# Minibinder substitutions against a Bradyrhizobium DUF6894 domain-containing protein

Target sequence: MPRFYFDYHDCNEVIIDDVGYDLSDRLAVRRLALESLGQAILDGASRNVLGQLAIEVRDAAGPVLRVSATIEMEEPRR

Starting minibinder: NVYRIPGRRLRLPGVLLIIYLEIETPEKVTAEEDLREFAEVIRKLLKRNGYSDKEINEIIEEYLSSAIA

All structures and binding effects described here were predicted by computation, and none was measured.

## The pairing strand and the neighboring helix

The first candidate, L21→Q, changed a binder strand residue that only grazed target L37, S68 and A69. It was predicted to be tolerated. Q21 rested against target L37, while binder Y20 lost its packing on target T70. These shifts may have offset each other, and the starting sequence remained the working design.

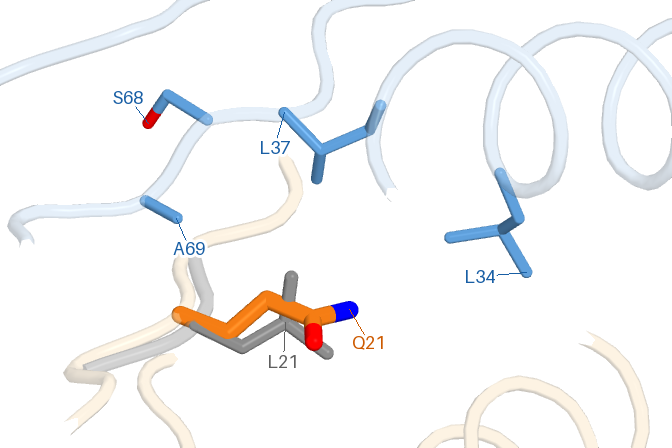
L21→Q, with the old side chain in gray, the new one in orange, and target L34, L37, S68 and A69 in blue. These views use one predicted model apiece and draw its polar contacts as dashes; some don't hold up in repeat predictions, and the text doesn't count them.

L16→T replaced a strand leucine that lay against target E74 and shared a backbone hydrogen bond with it. The substitution was predicted to improve binding and entered the working design. T16 kept both interactions, and binder R9 now packed against E74 too, though binder L17 left target M73. Threonine favors strands and is polar, which may suit a position beside a glutamate.

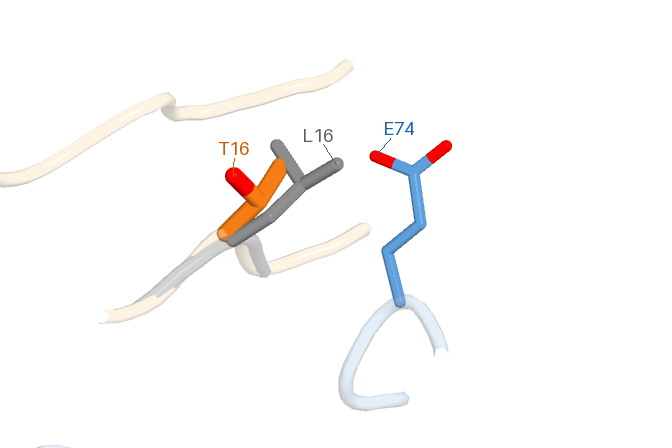
L16→T beside target E74.

In Y20→F + K44→L, the strand tyrosine had paired backbones with target T70 and leaned on T70 and E72, while the helix lysine had formed a salt bridge with target E35. The pair was computed to be neutral and was not kept. F20 preserved the tyrosine's contacts and L44 only brushed target R31 and E35, suggesting that neither the hydroxyl nor the salt bridge was essential.

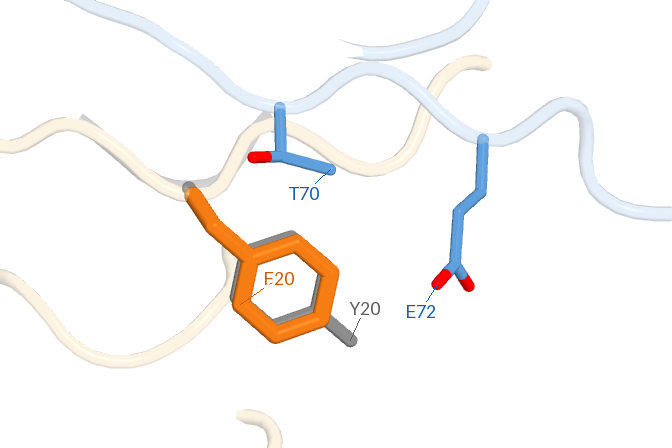
Y20→F with target T70 and E72.

I23→V + V41→A + A69→Q altered a strand residue touching target V67, a helix residue touching target L34 and E35, and the binder's last residue, which had no lasting target contact. Neither a gain nor a loss was predicted, so the working design stood. V23 still met target V67. A41 lost target L34, but binder F38 and I42 reached target I41 and G38, respectively, perhaps in compensation.

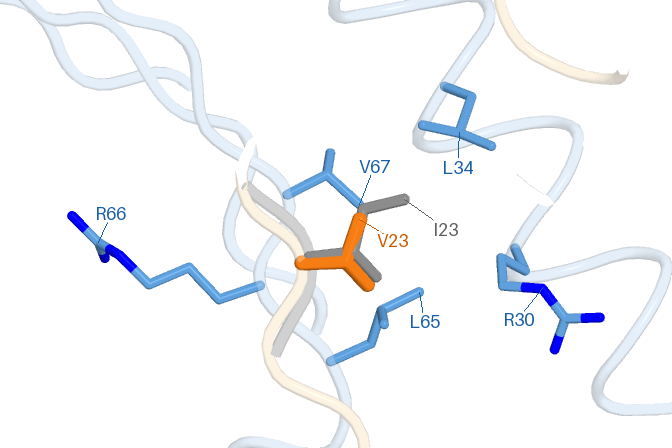
I23→V among target R30, L34, L65, R66 and V67.

## The helix face and the strand ends

L45→V shortened a binder helix residue that sat against target G38, Q39 and L42. It was predicted to be harmless but was not adopted. Valine reached the same residues, and binder F38 picked up target L37, so leucine's extra length seemed unnecessary.

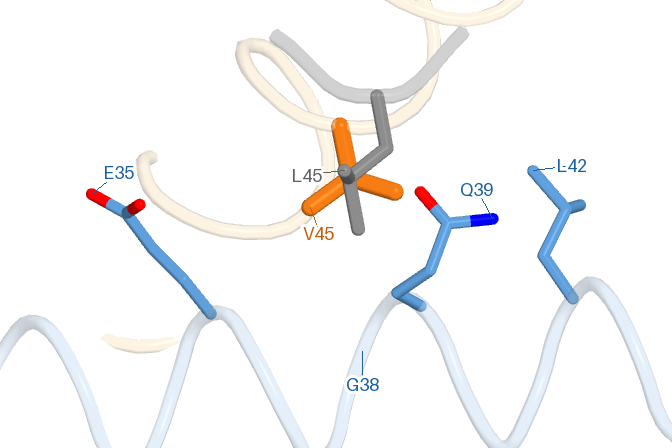
L45→V facing target E35, G38, Q39 and L42.

V41→A, on its own, trimmed the side chain lying on target L34 and E35. Predicted binding hardly moved, and the working design kept valine. Alanine retained only E35, while binder F38 gained target I41 and binder I42 gained target G38 and L42. The packing appeared to be redistributed along the helix.

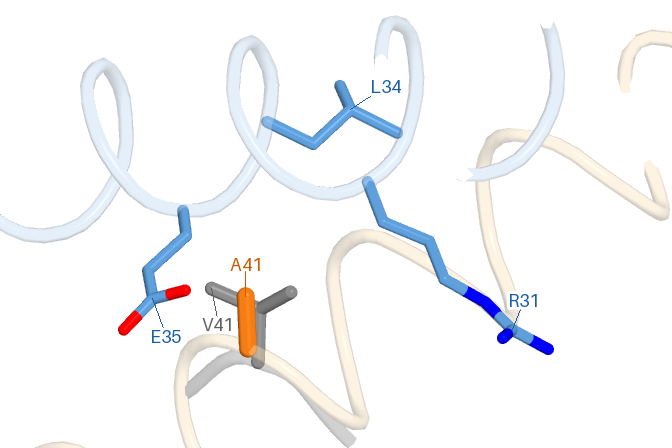
V41→A with target R31, L34 and E35.

L12→Q + E37→A changed a strand leucine in faint contact with target L42 and a helix glutamate that packed against target R31 and L34, forming a salt bridge with R31. A large predicted loss ruled the candidate out. A37 made no stable target contact, whereas Q12 hydrogen-bonded to target N48 and the backbone of target A45 and touched target M73. Binder R4 also replaced R9 as the salt-bridge partner of target E74. Either the lost helix contacts or this rearrangement could have been responsible.

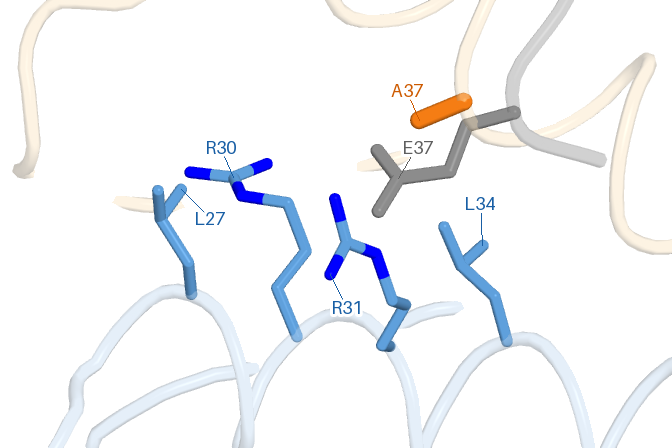
E37→A near target L27, R30, R31 and L34.

T16→L + L21→F restored leucine at the position paired with target E74 and enlarged the residue that skimmed target L37, S68 and A69. The combination was computed to be strongly unfavorable and was dropped. F21 packed against target L37, I41 and A69, but binder R9 lost its packing on target E74, as did binder E37 on target L34. Giving up threonine probably contributed, and the ring may have crowded the interface.

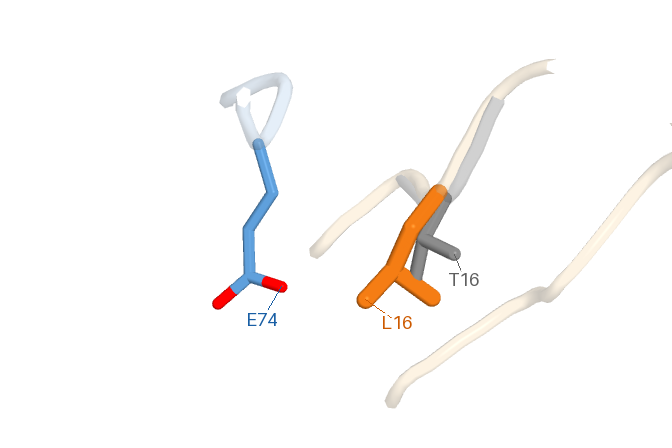
T16→L beside target E74.

E24→T changed a strand residue whose backbone hydrogen-bonded to that of target R66. It was predicted to be tolerated and was not carried forward. The bond persisted, as might be expected of an interaction that does not use the side chain.

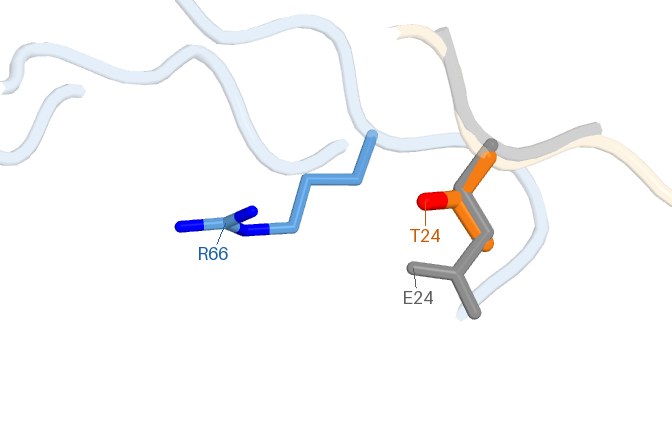
E24→T beside target R66.

R9→K + V41→A involved the arginine that packed and paired charges with target E74, and the valine on target L34 and E35. The computed effect was negligible, leaving the working design unchanged. K9 reproduced the arginine's contacts, and A41 again kept only E35. Either positive side chain seemed adequate opposite E74.

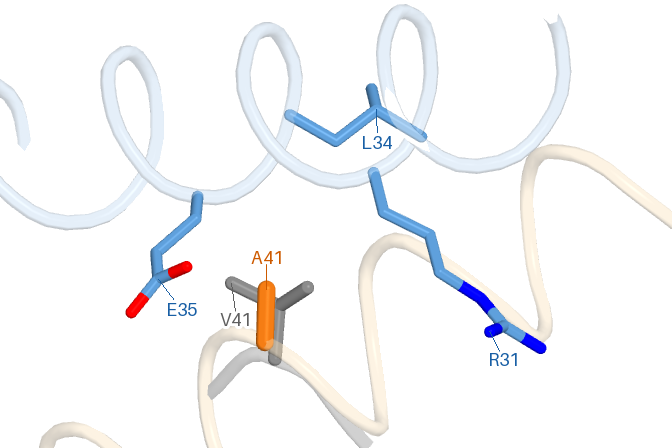
V41→A facing target R31, L34 and E35.

## The center of the interface

L21→F + L45→T replaced the leucine loosely touching target L37, S68 and A69 and the one covering target G38, Q39 and L42. This candidate was predicted to impair binding and was set aside. F21 met target L34 and L37, binder F38 lost target L34, and T45 no longer reached target G38. The new ring may have competed with F38, or polar threonine may have suited the patch less well than the similarly sized valine.

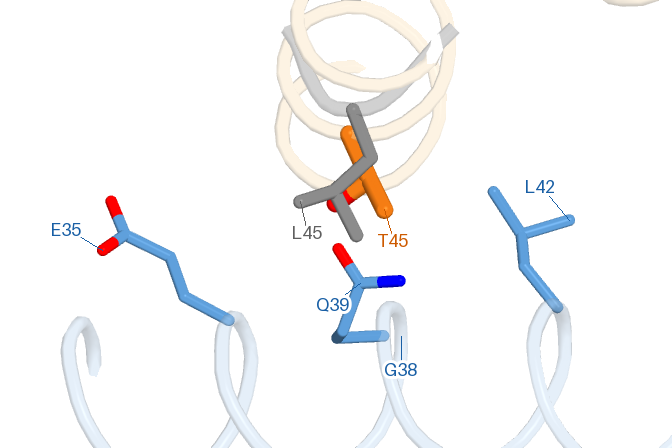
L45→T with target E35, G38, Q39 and L42.

Y20→R + V41→A + L45→V changed the tyrosine lying over target T70 and E72, together with the helix residues spanning target L34, E35, G38, Q39 and L42. The result was a large predicted gain, and this became the working design. R20 kept the backbone bond to target T70 and added a salt bridge with target E72. A41 and V45 still covered their patch, and binder N49 hydrogen-bonded to target Q39. Each helix substitution had been neutral alone, which pointed toward the new charge pair, although the smaller side chains together may also have let the helices settle closer.

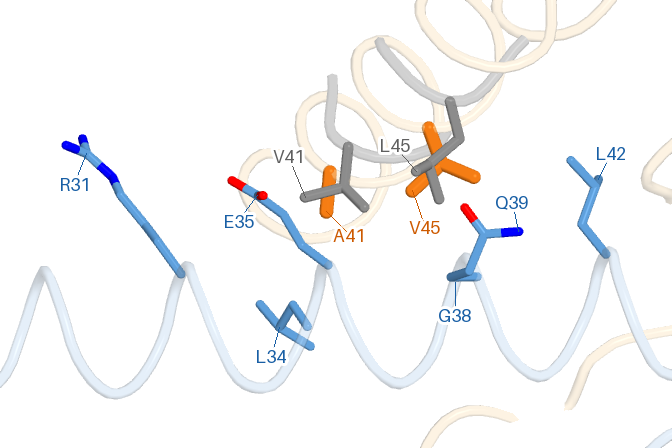
L45→V and V41→A against target R31, L34, E35, G38, Q39 and L42.

I42→L reshaped a binder helix residue that now rested on target G38. The swap was predicted to be harmless but was not retained. The leucine only grazed G38, binder F38 lost target I41, and binder E37 moved its salt bridge from target R31 to R30. The exact fit here apparently mattered little.

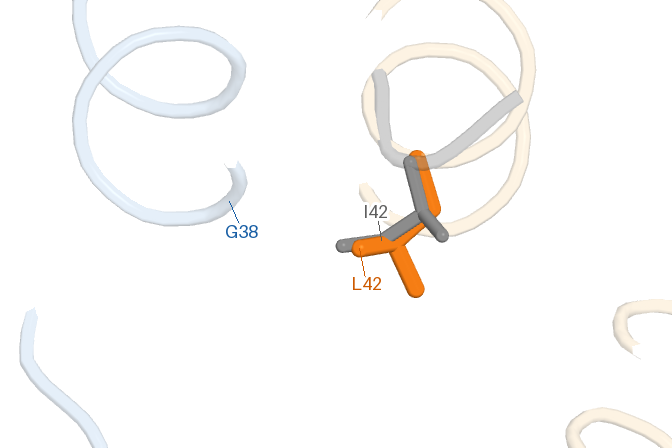
I42→L opposite target G38.

## The ends of the pairing strand

I23→V + A69→Q revisited the strand residue on target V67 and the binder's terminal residue, which lacked a steady partner. The pair was predicted to be advantageous and joined the working design. V23 stayed on V67 and Q69 remained free. Binder E27, E37 and F38 gained packing on target R26, R31 and L37, respectively, while binder K44 lost its bridge to target E35. The same substitutions had been neutral earlier alongside V41→A, so the benefit seemed to depend on context; their own contacts did not explain it.

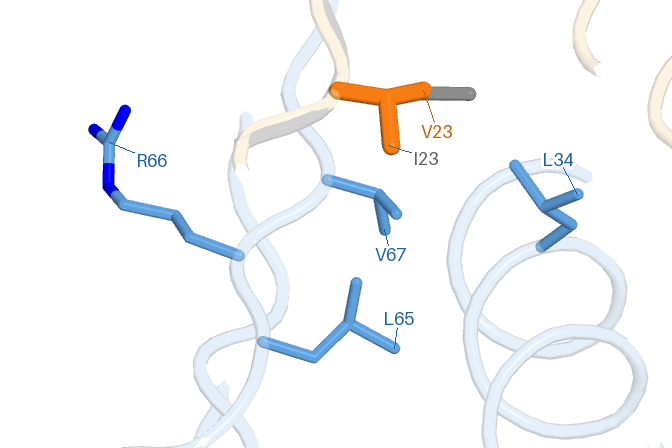
I23→V with target L34, L65, R66 and V67.

L17→H + E22→W + L46→W put rings at positions that had touched target I71, the backbone of target S68 and target L42, respectively. It was predicted to be severely damaging and was discarded. Those contacts survived, with H17 adding target M73 and W22 adding target T70, but binder L12, V15 and E27 lost packing on the target. The added bulk may have disturbed the fit, though no single substitution could be blamed.

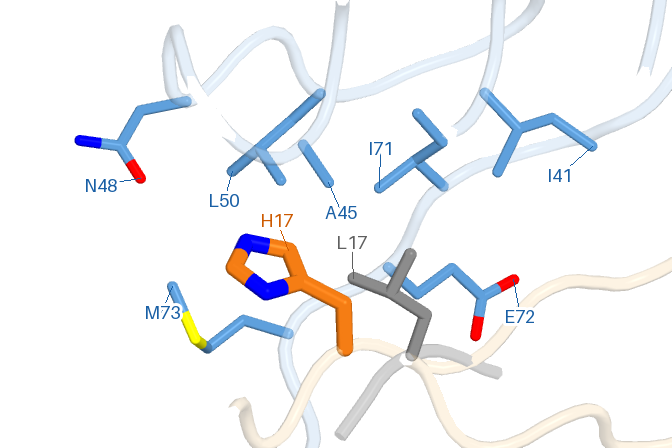
L17→H among target I41, A45, N48, L50, I71, E72 and M73.

V15→P + K28→E changed a strand valine resting on target M73 and a loop lysine with no persistent target contact. The candidate was computed to be unfavorable and was not kept. P15 still touched M73, so the contacts offered no explanation. Proline may have strained the strand, or the charge reversal may have been costly.

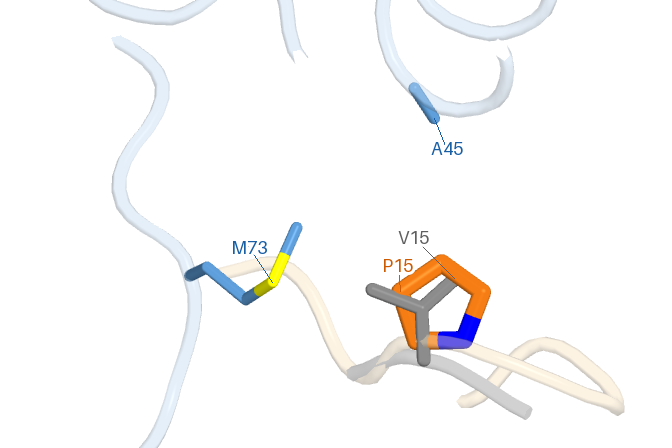
V15→P near target A45 and M73.

L17→R + D34→L replaced the strand leucine on target I71 and a helix aspartate that lightly touched target R30 and L34. It was predicted to improve binding and was adopted. R17 kept I71, reached target L50 and hydrogen-bonded to target N48, while the new leucine only brushed R30. Binder E37 and K44 formed salt bridges with target R30 and E35, respectively, although binder T16 lost its backbone bond to target E74. Arginine's long nonpolar stem and polar tip plausibly suited this mixed surface, but its effect was not isolated.

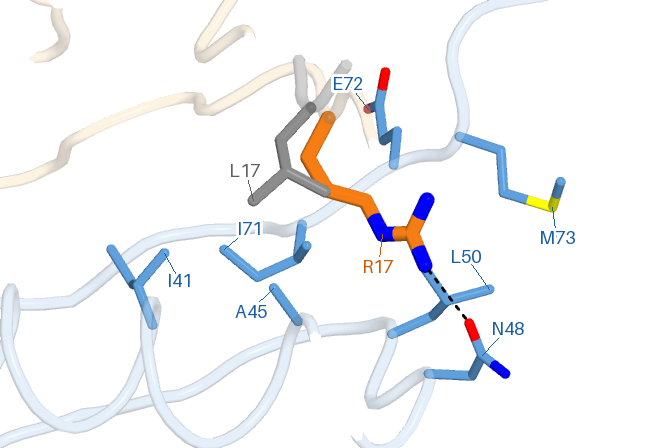
L17→R among target I41, A45, N48, L50, I71, E72 and M73.

## The whole interface

That candidate was the best overall, with a large predicted gain over the start. It carried L16→T + L17→R + Y20→R + I23→V + D34→L + V41→A + L45→V + A69→Q.

Final sequence: NVYRIPGRRLRLPGVTRIIRLEVETPEKVTAEELLREFAEAIRKVLKRNGYSDKEINEIIEEYLSSAIQ

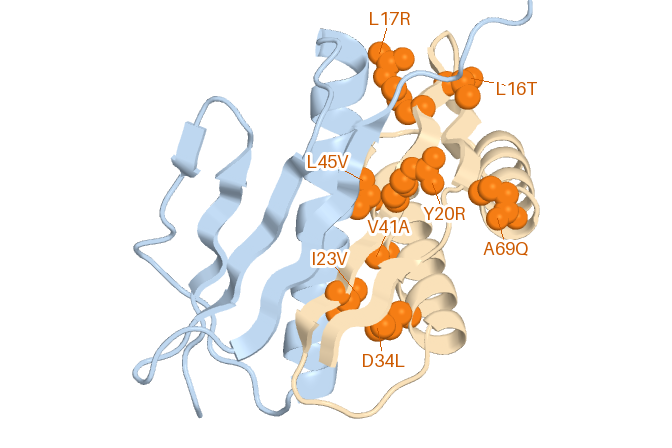
The final complex, with the target in pale blue, the binder in pale orange and side chains that differ from the start as orange spheres.

The predictions favored a binder strand whose residues 18, 20, 22 and 24 paired backbones with target E72, T70, S68 and R66, with nonpolar side chains at 19 and 23 against target I41, I71 and V67. They preferred threonine to leucine at binder position 16 and, within combinations, favored arginine at 20 opposite target E72 and at 17 near target N48.

On the binder helix, the favored arrangement set F38 against target L34, L37 and I41, with small nonpolar residues at 41 and 45. Complementary charges lined the edges: binder E27 and E37 met target R30, binder K44 and R48 met target E35, and binder R9 met target E74.

Each predicted loss came from combined substitutions, so the cautions are tentative. The predictions disfavored candidates with phenylalanine at binder position 21, proline at 15, rings at 17, 22 and 46 together, or a polar residue at 12 coupled with removal of E37.